The target is an mRNA interferase toxin of the RelE/StbE family, from a type II toxin-antitoxin system of Acidobacteriota. Its binding site lies across helices, where a hydrophobic patch is bordered by acidic and basic side chains.

Target sequence: MQLRWTEAAAADLERIADYLLAQSPDRAPDLVKSLYHAPEALLEFPRRGRPGKKTDTRELVLSPLPWIVVYTVRDDVVHVVRILHGAQRWP

The binder is a 117-residue nanobody (VHH), which starts as: EVQLVESGGGLVQPGRSLTLSCAASGFTFSDSDMGWYRQAPGKQRELVAAIIAIVTMYADSVKGRFTISRDNAKNSIYLQMNSLRPEDTALYYCAASILDDPTGRYWGQGTQVTVSS

Here is the predicted structure of the unmutated complex.
């Protein structure tokens, strides 16, 4: 089981990193690191997230943090598709 | 032994450029998160730029002017500083966070950047 980040998910994390730096400069690097590693839990339990709003996707809620990992599982690969704020519209 | 050695600081006029370098040793460089911090006299140390896994971060005060880059073959990170301003005057530190190290972040000794007429 492998973990792969799409370009869209990487861009989402970069945008979140910019936001975190503006809001909490001291904590931002550690929080970004945590967000980057959070999907690794899916490698052992790939169906841990709830069914997503888009067909064939799942959503891992990162409570108490306000972000959700949108992912797919195919051919023993977990694809991180997006990282979204819980209030964001997606698709 | 973890070592971070900064270089490239100096005295420059406003509007000019400098490139800082940080050579790292004593750990698996590719597994580390790396960054540049700075501290001006009487102020707290602040993040300037960092590479955290796949993400590059910049403080708002330097965004668009500074660029961090990483060369795993040379175990080094760089900070390209363009359009330098007097408020960029500070001691610039290289920092590393090594995977699964509970002692936290490692620091170099710093390199001084002074922007003055």
């Amino acid at each position: 089981m492998q973990l792969r980040w799409t370009e869209a998910a990487a861009a989402d994390l970069e945008r979140i990193a910019d936001y975190l730096l503006a809001q909490s400069p001291d904590r931002a690097p550690d929080l970004v690191k945590s967000l980057y590693h959070a999907p690794e839990a899916l490698l052992e339990f790939p169906r841990r997230g709830r069914p997503g709003k888009k067909t064939d996707t799942r959503e891992l809620v990162l409570s108490p943090l306000p972000w959700i990992v949108v992912y797919t599982v195919r051919d023993d690969v977990v694809h991180v598709v997006r990282i979204l704020h819980g209030a964001q519209r997606w698709p | 032994e973890v070592q971070l050695v900064e270089s490239g600081g100096g005295l420059v006029q406003p509007g000019r450029s400098l490139t800082l370098s940080c050579a790292a040793s004593g750990f698996t460089f590719s597994d580390s998160d790396m960054g540049w911090y700075r501290q001006a006299p009487g102020k707290q140390r602040e993040l300037v730029a960092a590479i955290i896994a796949i993400v590059t971060m910049y403080a708002d005060s330097v965004k668009g002017r500074f660029t961090i880059s990483r060369d795993n073959a040379k175990n080094s990170i760089y900070l390209q500083m363009n359009s330098l301003r007097p408020e960029d005057t500070a001691l610039y530190y290289c920092a590393a966070s090594i995977l699964d190290d509970p002692t936290g972040r490692y620091w170099g000794q710093g390199t001084q950047v002074t922007v003055s007429s």

All structures and binding effects described here are computed, not measured. Residues are numbered sequentially along each chain, not by an antibody scheme.

At the start, the binder's CDR2 supplies most of the packing. Ile52 lies against target Val32 and Lys33, Ala53 against Tyr36, Ile54 against Trp5, Ala10 and Tyr36, and Val55 against Leu13 and Glu14. Met57 spans target Ala17, Leu21, Ala28, Pro29 and Val32, and framework Leu47 also meets Pro29. Salt bridges join binder Asp33, Lys63 and Arg105 to target Lys33, Asp18 and Asp30, respectively. Each round makes swaps in the best design so far, called the parent sequence, and is compared with it.

Round 1 makes the CDR2 swaps I54T and T56K, and predicted binding is much weaker. Threonine offers less hydrophobic surface than the isoleucine that rests on target Trp5, Ala10 and Tyr36, while binder Thr56 has no stable contact to lose. The variant cannot be placed reliably on the target, so lost packing is only a possible cause. Neither swap is kept.

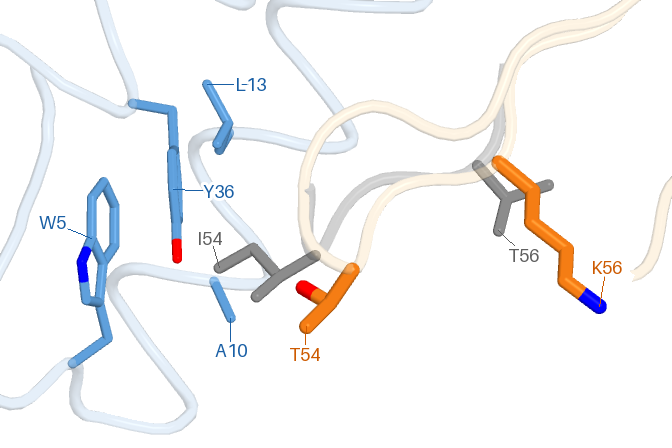
I54T and T56K near target Trp5, Ala10, Leu13 and Tyr36, with old side chains in gray, new ones in orange and target residues in blue. Throughout, dashed lines are the polar contacts of just the one model drawn; the text counts only contacts that most of the models share.

Round 2 combines I54R with M57I and also gives much weaker predicted binding. Arginine brings a charge to a largely nonpolar spot, and branched isoleucine may lack the reach that lets binder Met57 stretch from target Ala17 to Val32. No dependable binding mode emerges, and the parent sequence stands.

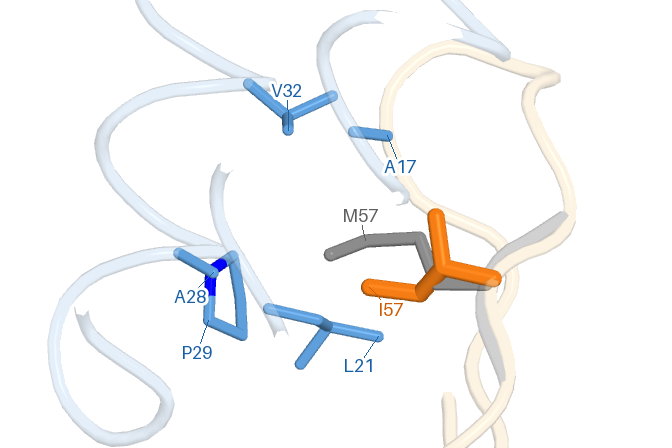
M57I overlaid on the parent's pose, with target Ala17, Leu21, Ala28, Pro29 and Val32.

With I52W and A59D in round 3, predicted binding weakens sharply, and the pair is dropped. Tryptophan may be too bulky for the place that binder Ile52 occupies against target Val32 and Lys33. Aspartate puts a charge where binder Ala59, also in CDR2, grazes the nonpolar target Leu21. The new contacts are uncertain.

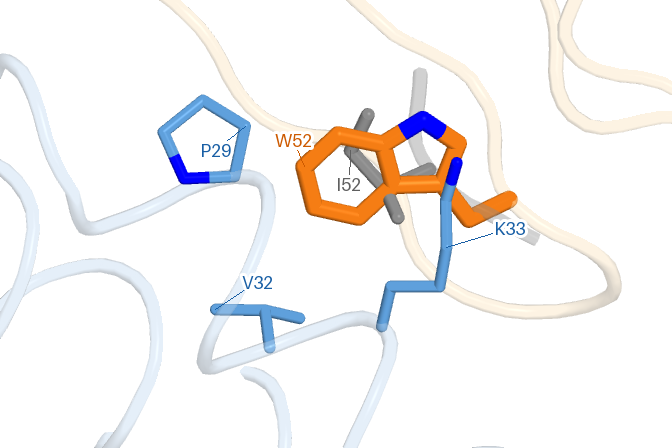
I52W beside target Pro29, Val32 and Lys33.

Round 4 tries I54M and M57F, for which binding is predicted to be far weaker. Both positions remain hydrophobic, yet the binder finds no clear placement. Shape may matter as well: a rigid ring cannot follow the surface around target Leu21 and Val32 as methionine can. The parent sequence is retained.

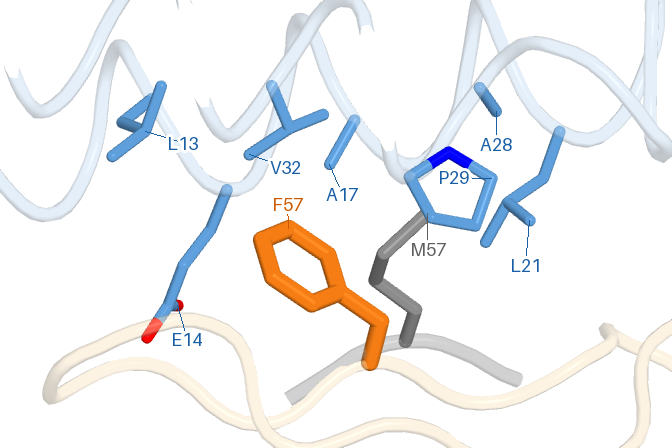
M57F among target Leu13, Glu14, Ala17, Leu21, Ala28, Pro29 and Val32.

In round 5, V55S and A59G leave predicted binding much weaker and are discarded. Serine gives up the methyl groups that binder Val55 presents to target Leu13 and Glu14, while glycine removes the side chain near target Leu21 and may loosen the backbone. The modelled complex is too uncertain to confirm either effect.

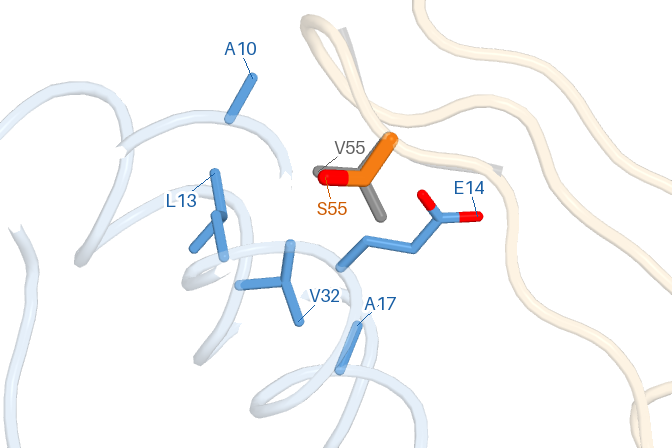
V55S overlaid on the parent's pose, with target Ala10, Leu13, Glu14, Ala17 and Val32.

Round 6 pairs D33F in CDR1 with V55A, and predicted binding is again far weaker. Phenylalanine cannot form the salt bridge from binder Asp33 to target Lys33, and alanine has less reach toward target Leu13 than valine. Either loss could explain the lack of a settled pose, and neither swap goes forward.

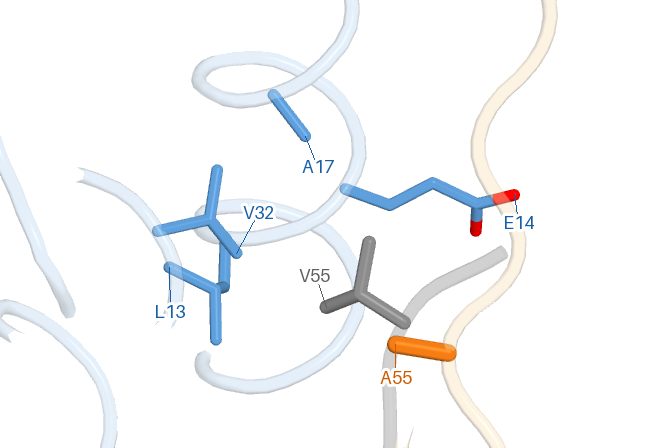
V55A overlaid on the parent's pose, with target Leu13, Glu14, Ala17 and Val32.

The swaps of round 7, F29L and I54T, greatly weaken predicted binding. Binder Phe29 in CDR1 makes no lasting target contact, although it may support its loop from within. Threonine again reduces the hydrophobic surface facing target Trp5 and Tyr36. The variant's placement is unresolved, and the starting design remains the parent sequence.

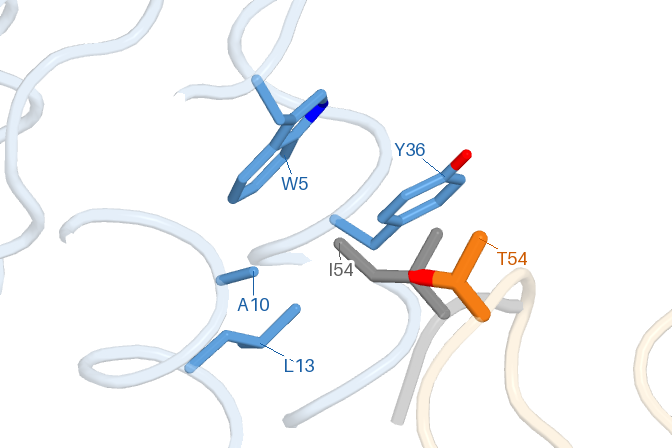
I54T beside target Trp5, Ala10, Leu13 and Tyr36.

Round 8 introduces I54L and T56D, and predicted binding is weaker. Leucine preserves the size and hydrophobicity of isoleucine near target Trp5 and Tyr36 but branches differently, and aspartate may be repelled by nearby target Glu14 and Asp18. Without a reliable pose, both explanations are tentative. The swaps are set aside.

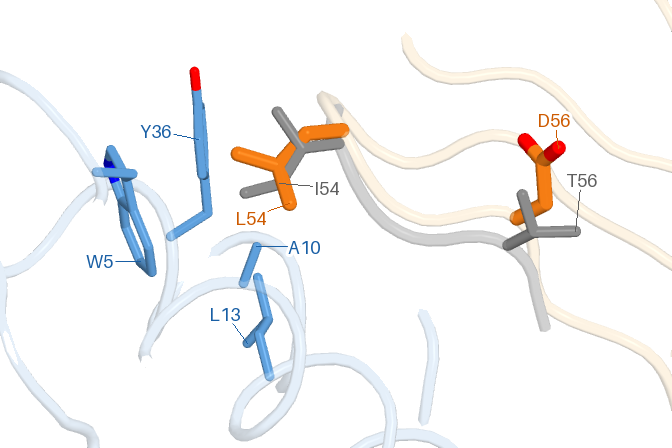
I54L and T56D with target Trp5, Ala10, Leu13 and Tyr36.

Round 9 makes A53E and I54T, and predicted binding is much stronger. Where binder Ala53 meets only target Tyr36, Glu53 forms a salt bridge with Lys33, lies against Tyr36 and His37, and hydrogen bonds to His37. Binder Thr54 gives up the isoleucine's packing and merely brushes target Glu14 and Tyr36. Since I54T also appears in two much poorer variants, the glutamate is the likelier source of the gain, though it is not tested alone.

Elsewhere, binder Ile52 gains contact with target Pro29, Tyr58 makes a backbone hydrogen bond to target Asp18, and Lys63 settles against that same aspartate. The bridge from binder Arg105 to target Asp30 is lost. This variant becomes the parent sequence.

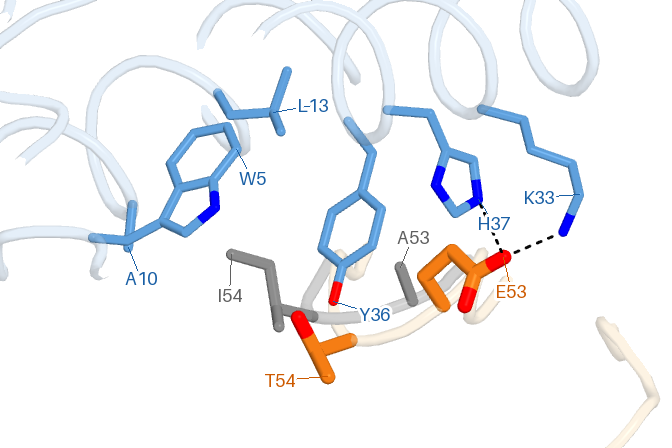
A53E and I54T with target Trp5, Ala10, Leu13, Lys33, Tyr36 and His37.

In round 10, D33G and A59L make predicted binding far weaker and are not adopted. Glycine removes one of the two binder carboxylates now paired with target Lys33, and leucine may crowd target Leu21. The complex is poorly defined, so either swap could be responsible.

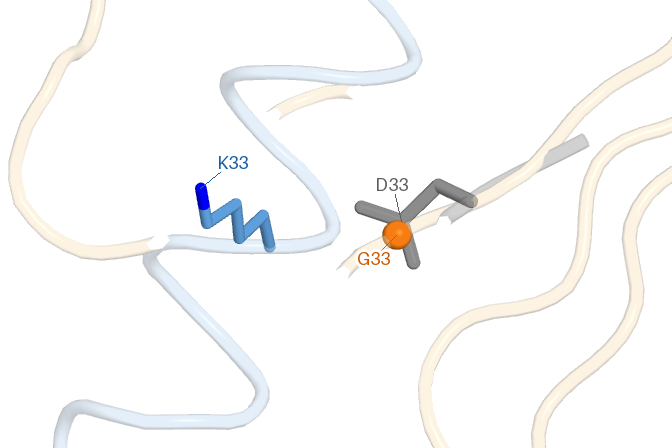
D33G on the binder, opposite target Lys33.

Round 11 tests E53Q and Y58F, with much weaker predicted binding as the result. Glutamine resembles glutamate in shape but lacks the charge for a salt bridge to target Lys33. Phenylalanine could in principle preserve the backbone hydrogen bond to target Asp18, which casts more suspicion on E53Q, but no trustworthy pose confirms this. The parent sequence is unchanged.

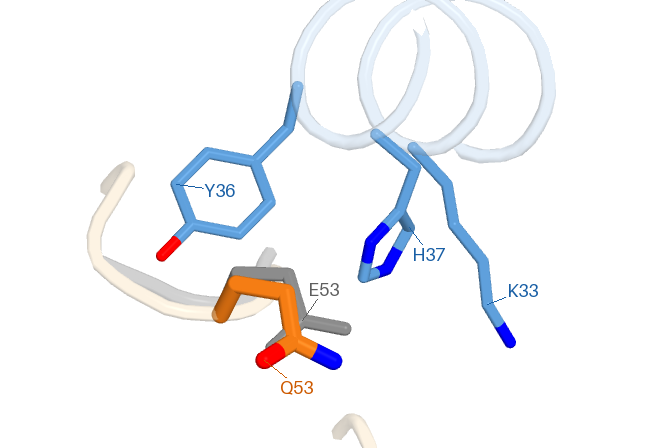
E53Q beside target Lys33, Tyr36 and His37.

With T56K and I98G in round 12, predicted binding becomes stronger. Binder Thr56 only skims target Glu14, Ala17 and Asp18, whereas Lys56 makes a backbone hydrogen bond to Glu14. Its positive charge may also suit this acidic stretch, although round 1 shows that T56K does not guarantee a gain. Binder position 98 in CDR3 has no persistent contact before or after, so any contribution from glycine is probably indirect. Both swaps enter the parent sequence.

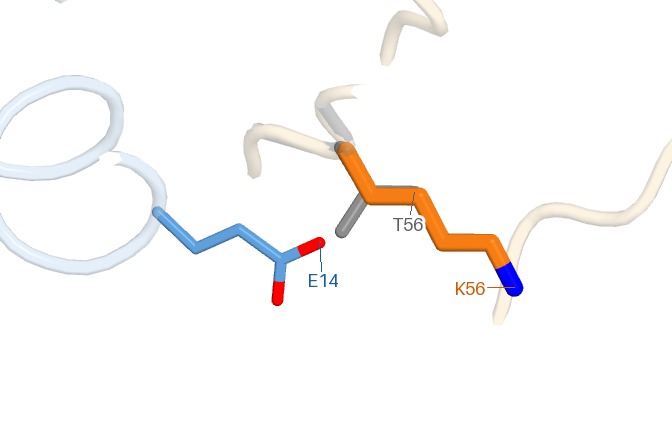
T56K beside target Glu14.

Round 13 applies E53A and A59S, and predicted binding is weaker by a wide margin. Alanine cannot supply the glutamate's salt bridge to target Lys33 or its hydrogen bond to His37, and serine adds polarity near target Leu21. The binder has no well-defined position, and the variant is dropped.

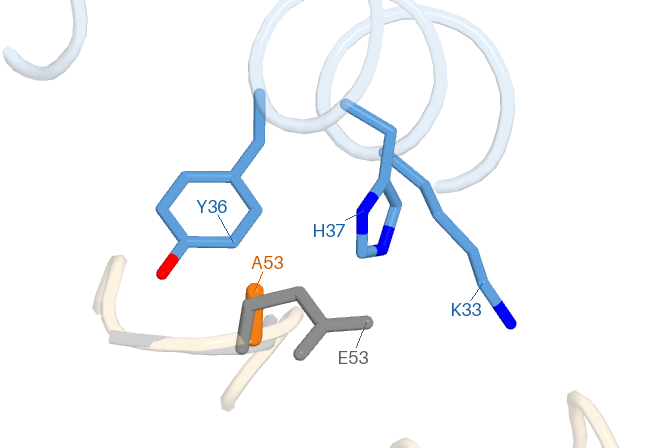
E53A with target Lys33, Tyr36 and His37.

For I52D and T54L in round 14, binding is predicted to be much weaker. Aspartate replaces the isoleucine that covers target Pro29, Val32 and Lys33, and burying a charge there is probably costly despite the nearby lysine. Whether binder Leu54 recovers any packing near target Tyr36 cannot be told from the uncertain complex. Neither swap is kept.

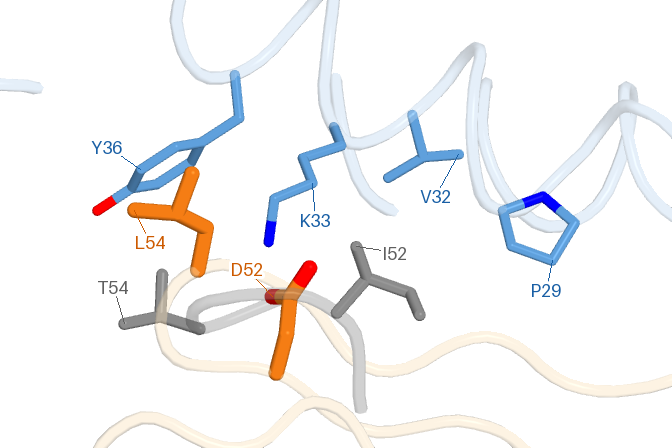
I52D and T54L overlaid on the parent's pose, with target Pro29, Val32, Lys33 and Tyr36.

Round 15 brings in E53L and V55F, which weaken predicted binding greatly. Leucine has no polar group for target Lys33 or His37, and phenylalanine may overfill the space that binder Val55 occupies among target Leu13, Glu14 and Val32. No new contacts can be assigned with confidence, and the parent sequence stands.

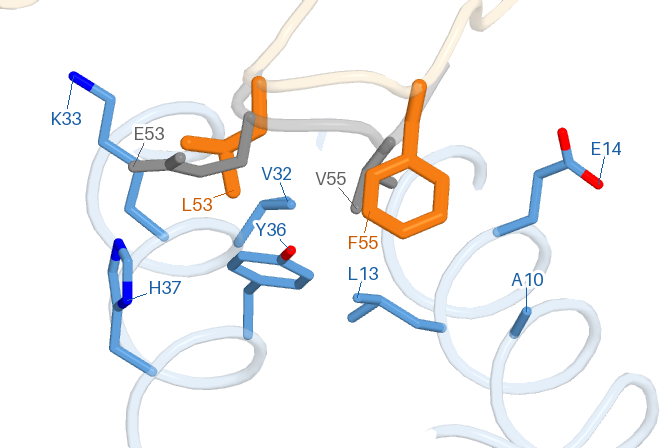
V55F and E53L with target Ala10, Leu13, Glu14, Val32, Lys33, Tyr36 and His37.

In round 16, I52D with K56H gives far weaker predicted binding and is discarded. Histidine is shorter than lysine and mostly neutral, which may suit target Glu14 less well. Both variants carrying binder Asp52 lack a reliable placement, consistent with a need for a nonpolar side chain against target Pro29 and Val32.

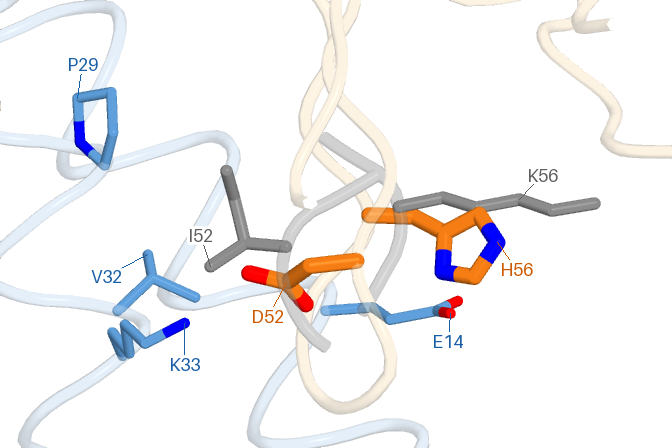
I52D and K56H overlaid on the parent's pose, with target Glu14, Pro29, Val32 and Lys33.

Round 17 combines D33N and T54D, and predicted binding is much weaker. Asparagine removes a charge that pairs with target Lys33, while the new aspartate adds one near target Glu14, where repulsion is plausible. The binding mode is unclear, and the swaps are not carried forward.

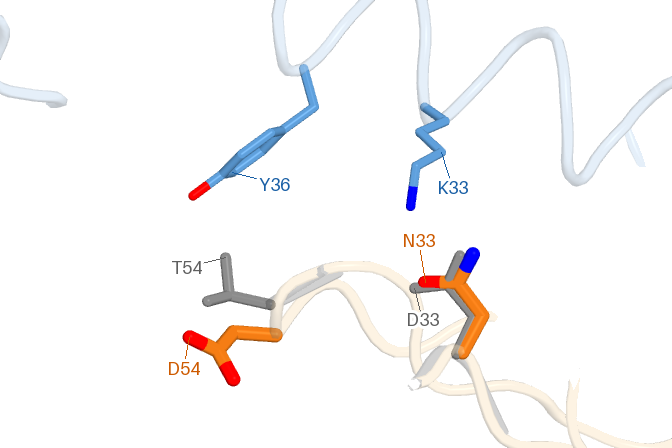
D33N and T54D overlaid on the parent's pose, with target Lys33 and Tyr36.

Round 18 restores two starting residues through E53A and K56T, making predicted binding far weaker. Here the new contacts can be read. Binder Ala53 still touches target Tyr36 but loses Lys33 and His37, and binder Thr56 trades the backbone hydrogen bond to target Glu14 for glancing contact. This supports a role for these polar links without separating their contributions. The parent sequence is retained.

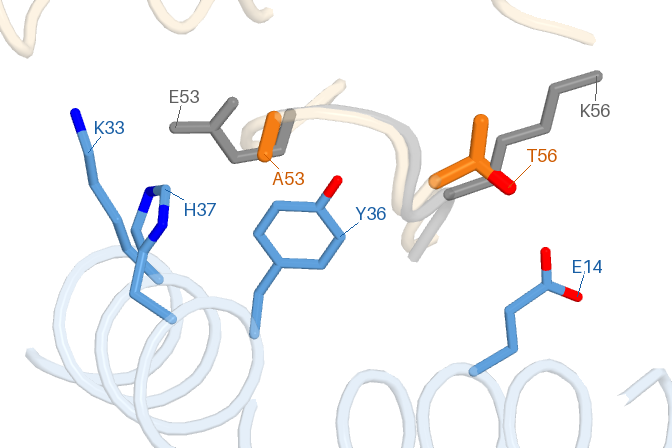
E53A and K56T with target Glu14, Lys33, Tyr36 and His37.

With I52T and A59T in round 19, predicted binding is much weaker, and neither swap is adopted. Threonine is smaller and more polar than the isoleucine facing target Pro29 and Val32, yet bulkier than the alanine near target Leu21. Poorer fit at either place is plausible, but the pose is too uncertain to say.

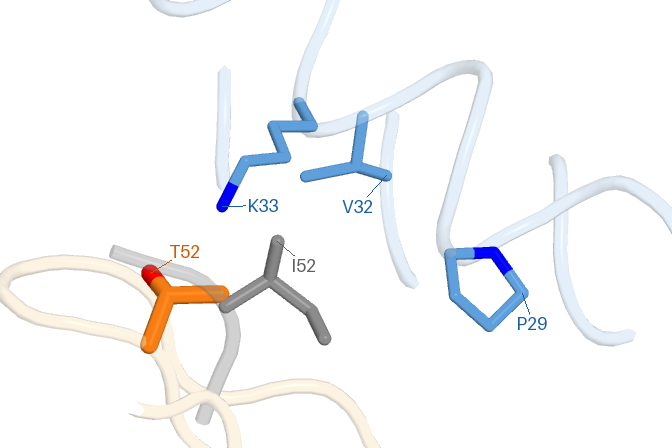
I52T overlaid on the parent's pose, with target Pro29, Val32 and Lys33.

The best design overall is that of round 12, which carries A53E, I54T, T56K and I98G. Its interface is modelled with confidence, and its predicted binding is much stronger than that of the starting design.

Final sequence: EVQLVESGGGLVQPGRSLTLSCAASGFTFSDSDMGWYRQAPGKQRELVAAIIETVKMYADSVKGRFTISRDNAKNSIYLQMNSLRPEDTALYYCAASGLDDPTGRYWGQGTQVTVSS

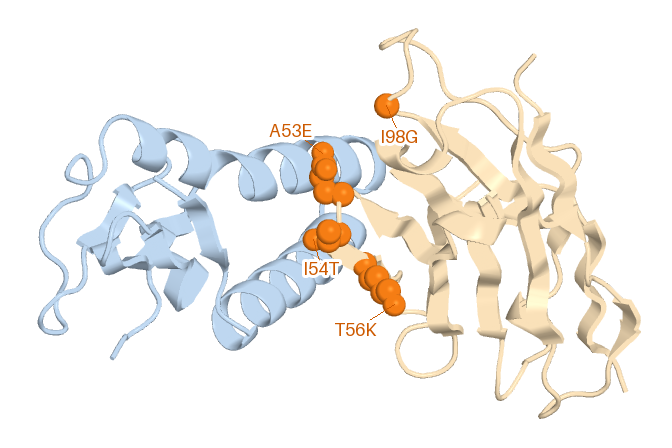
The whole final complex, with the target in pale blue, the binder in pale orange and side chains that differ from the start as orange spheres.

Against this target, the predictions favor a hydrophobic CDR2 center with matching charges on either side. Binder Ile52, Val55 and Met57 cover the patch formed by target Leu13, Ala17, Leu21, Ala28, Pro29 and Val32, with framework Leu47 joining at Leu21. On one side, the acidic binder residues Asp33 and Glu53 share target Lys33, and the glutamate also reaches Tyr36 and His37. On the other, binder Lys56 and Tyr58 make backbone hydrogen bonds to target Glu14 and Asp18, respectively, and framework Lys63 pairs with Asp18. The best design does without the packing on target Trp5 and Ala10 and the salt bridge to Asp30.

Because the swaps come in pairs, preferences at single positions remain inferences. The predictions favor branched aliphatic side chains at binder positions 52 and 55, flexible methionine at 57, carboxylates at 33 and 53, and, in that setting, threonine at 54, lysine at 56 and alanine at 59. They disfavor removing either charge that faces target Lys33, adding acids near target Glu14 and Asp18, and putting aromatic, smaller or polar side chains into the hydrophobic center.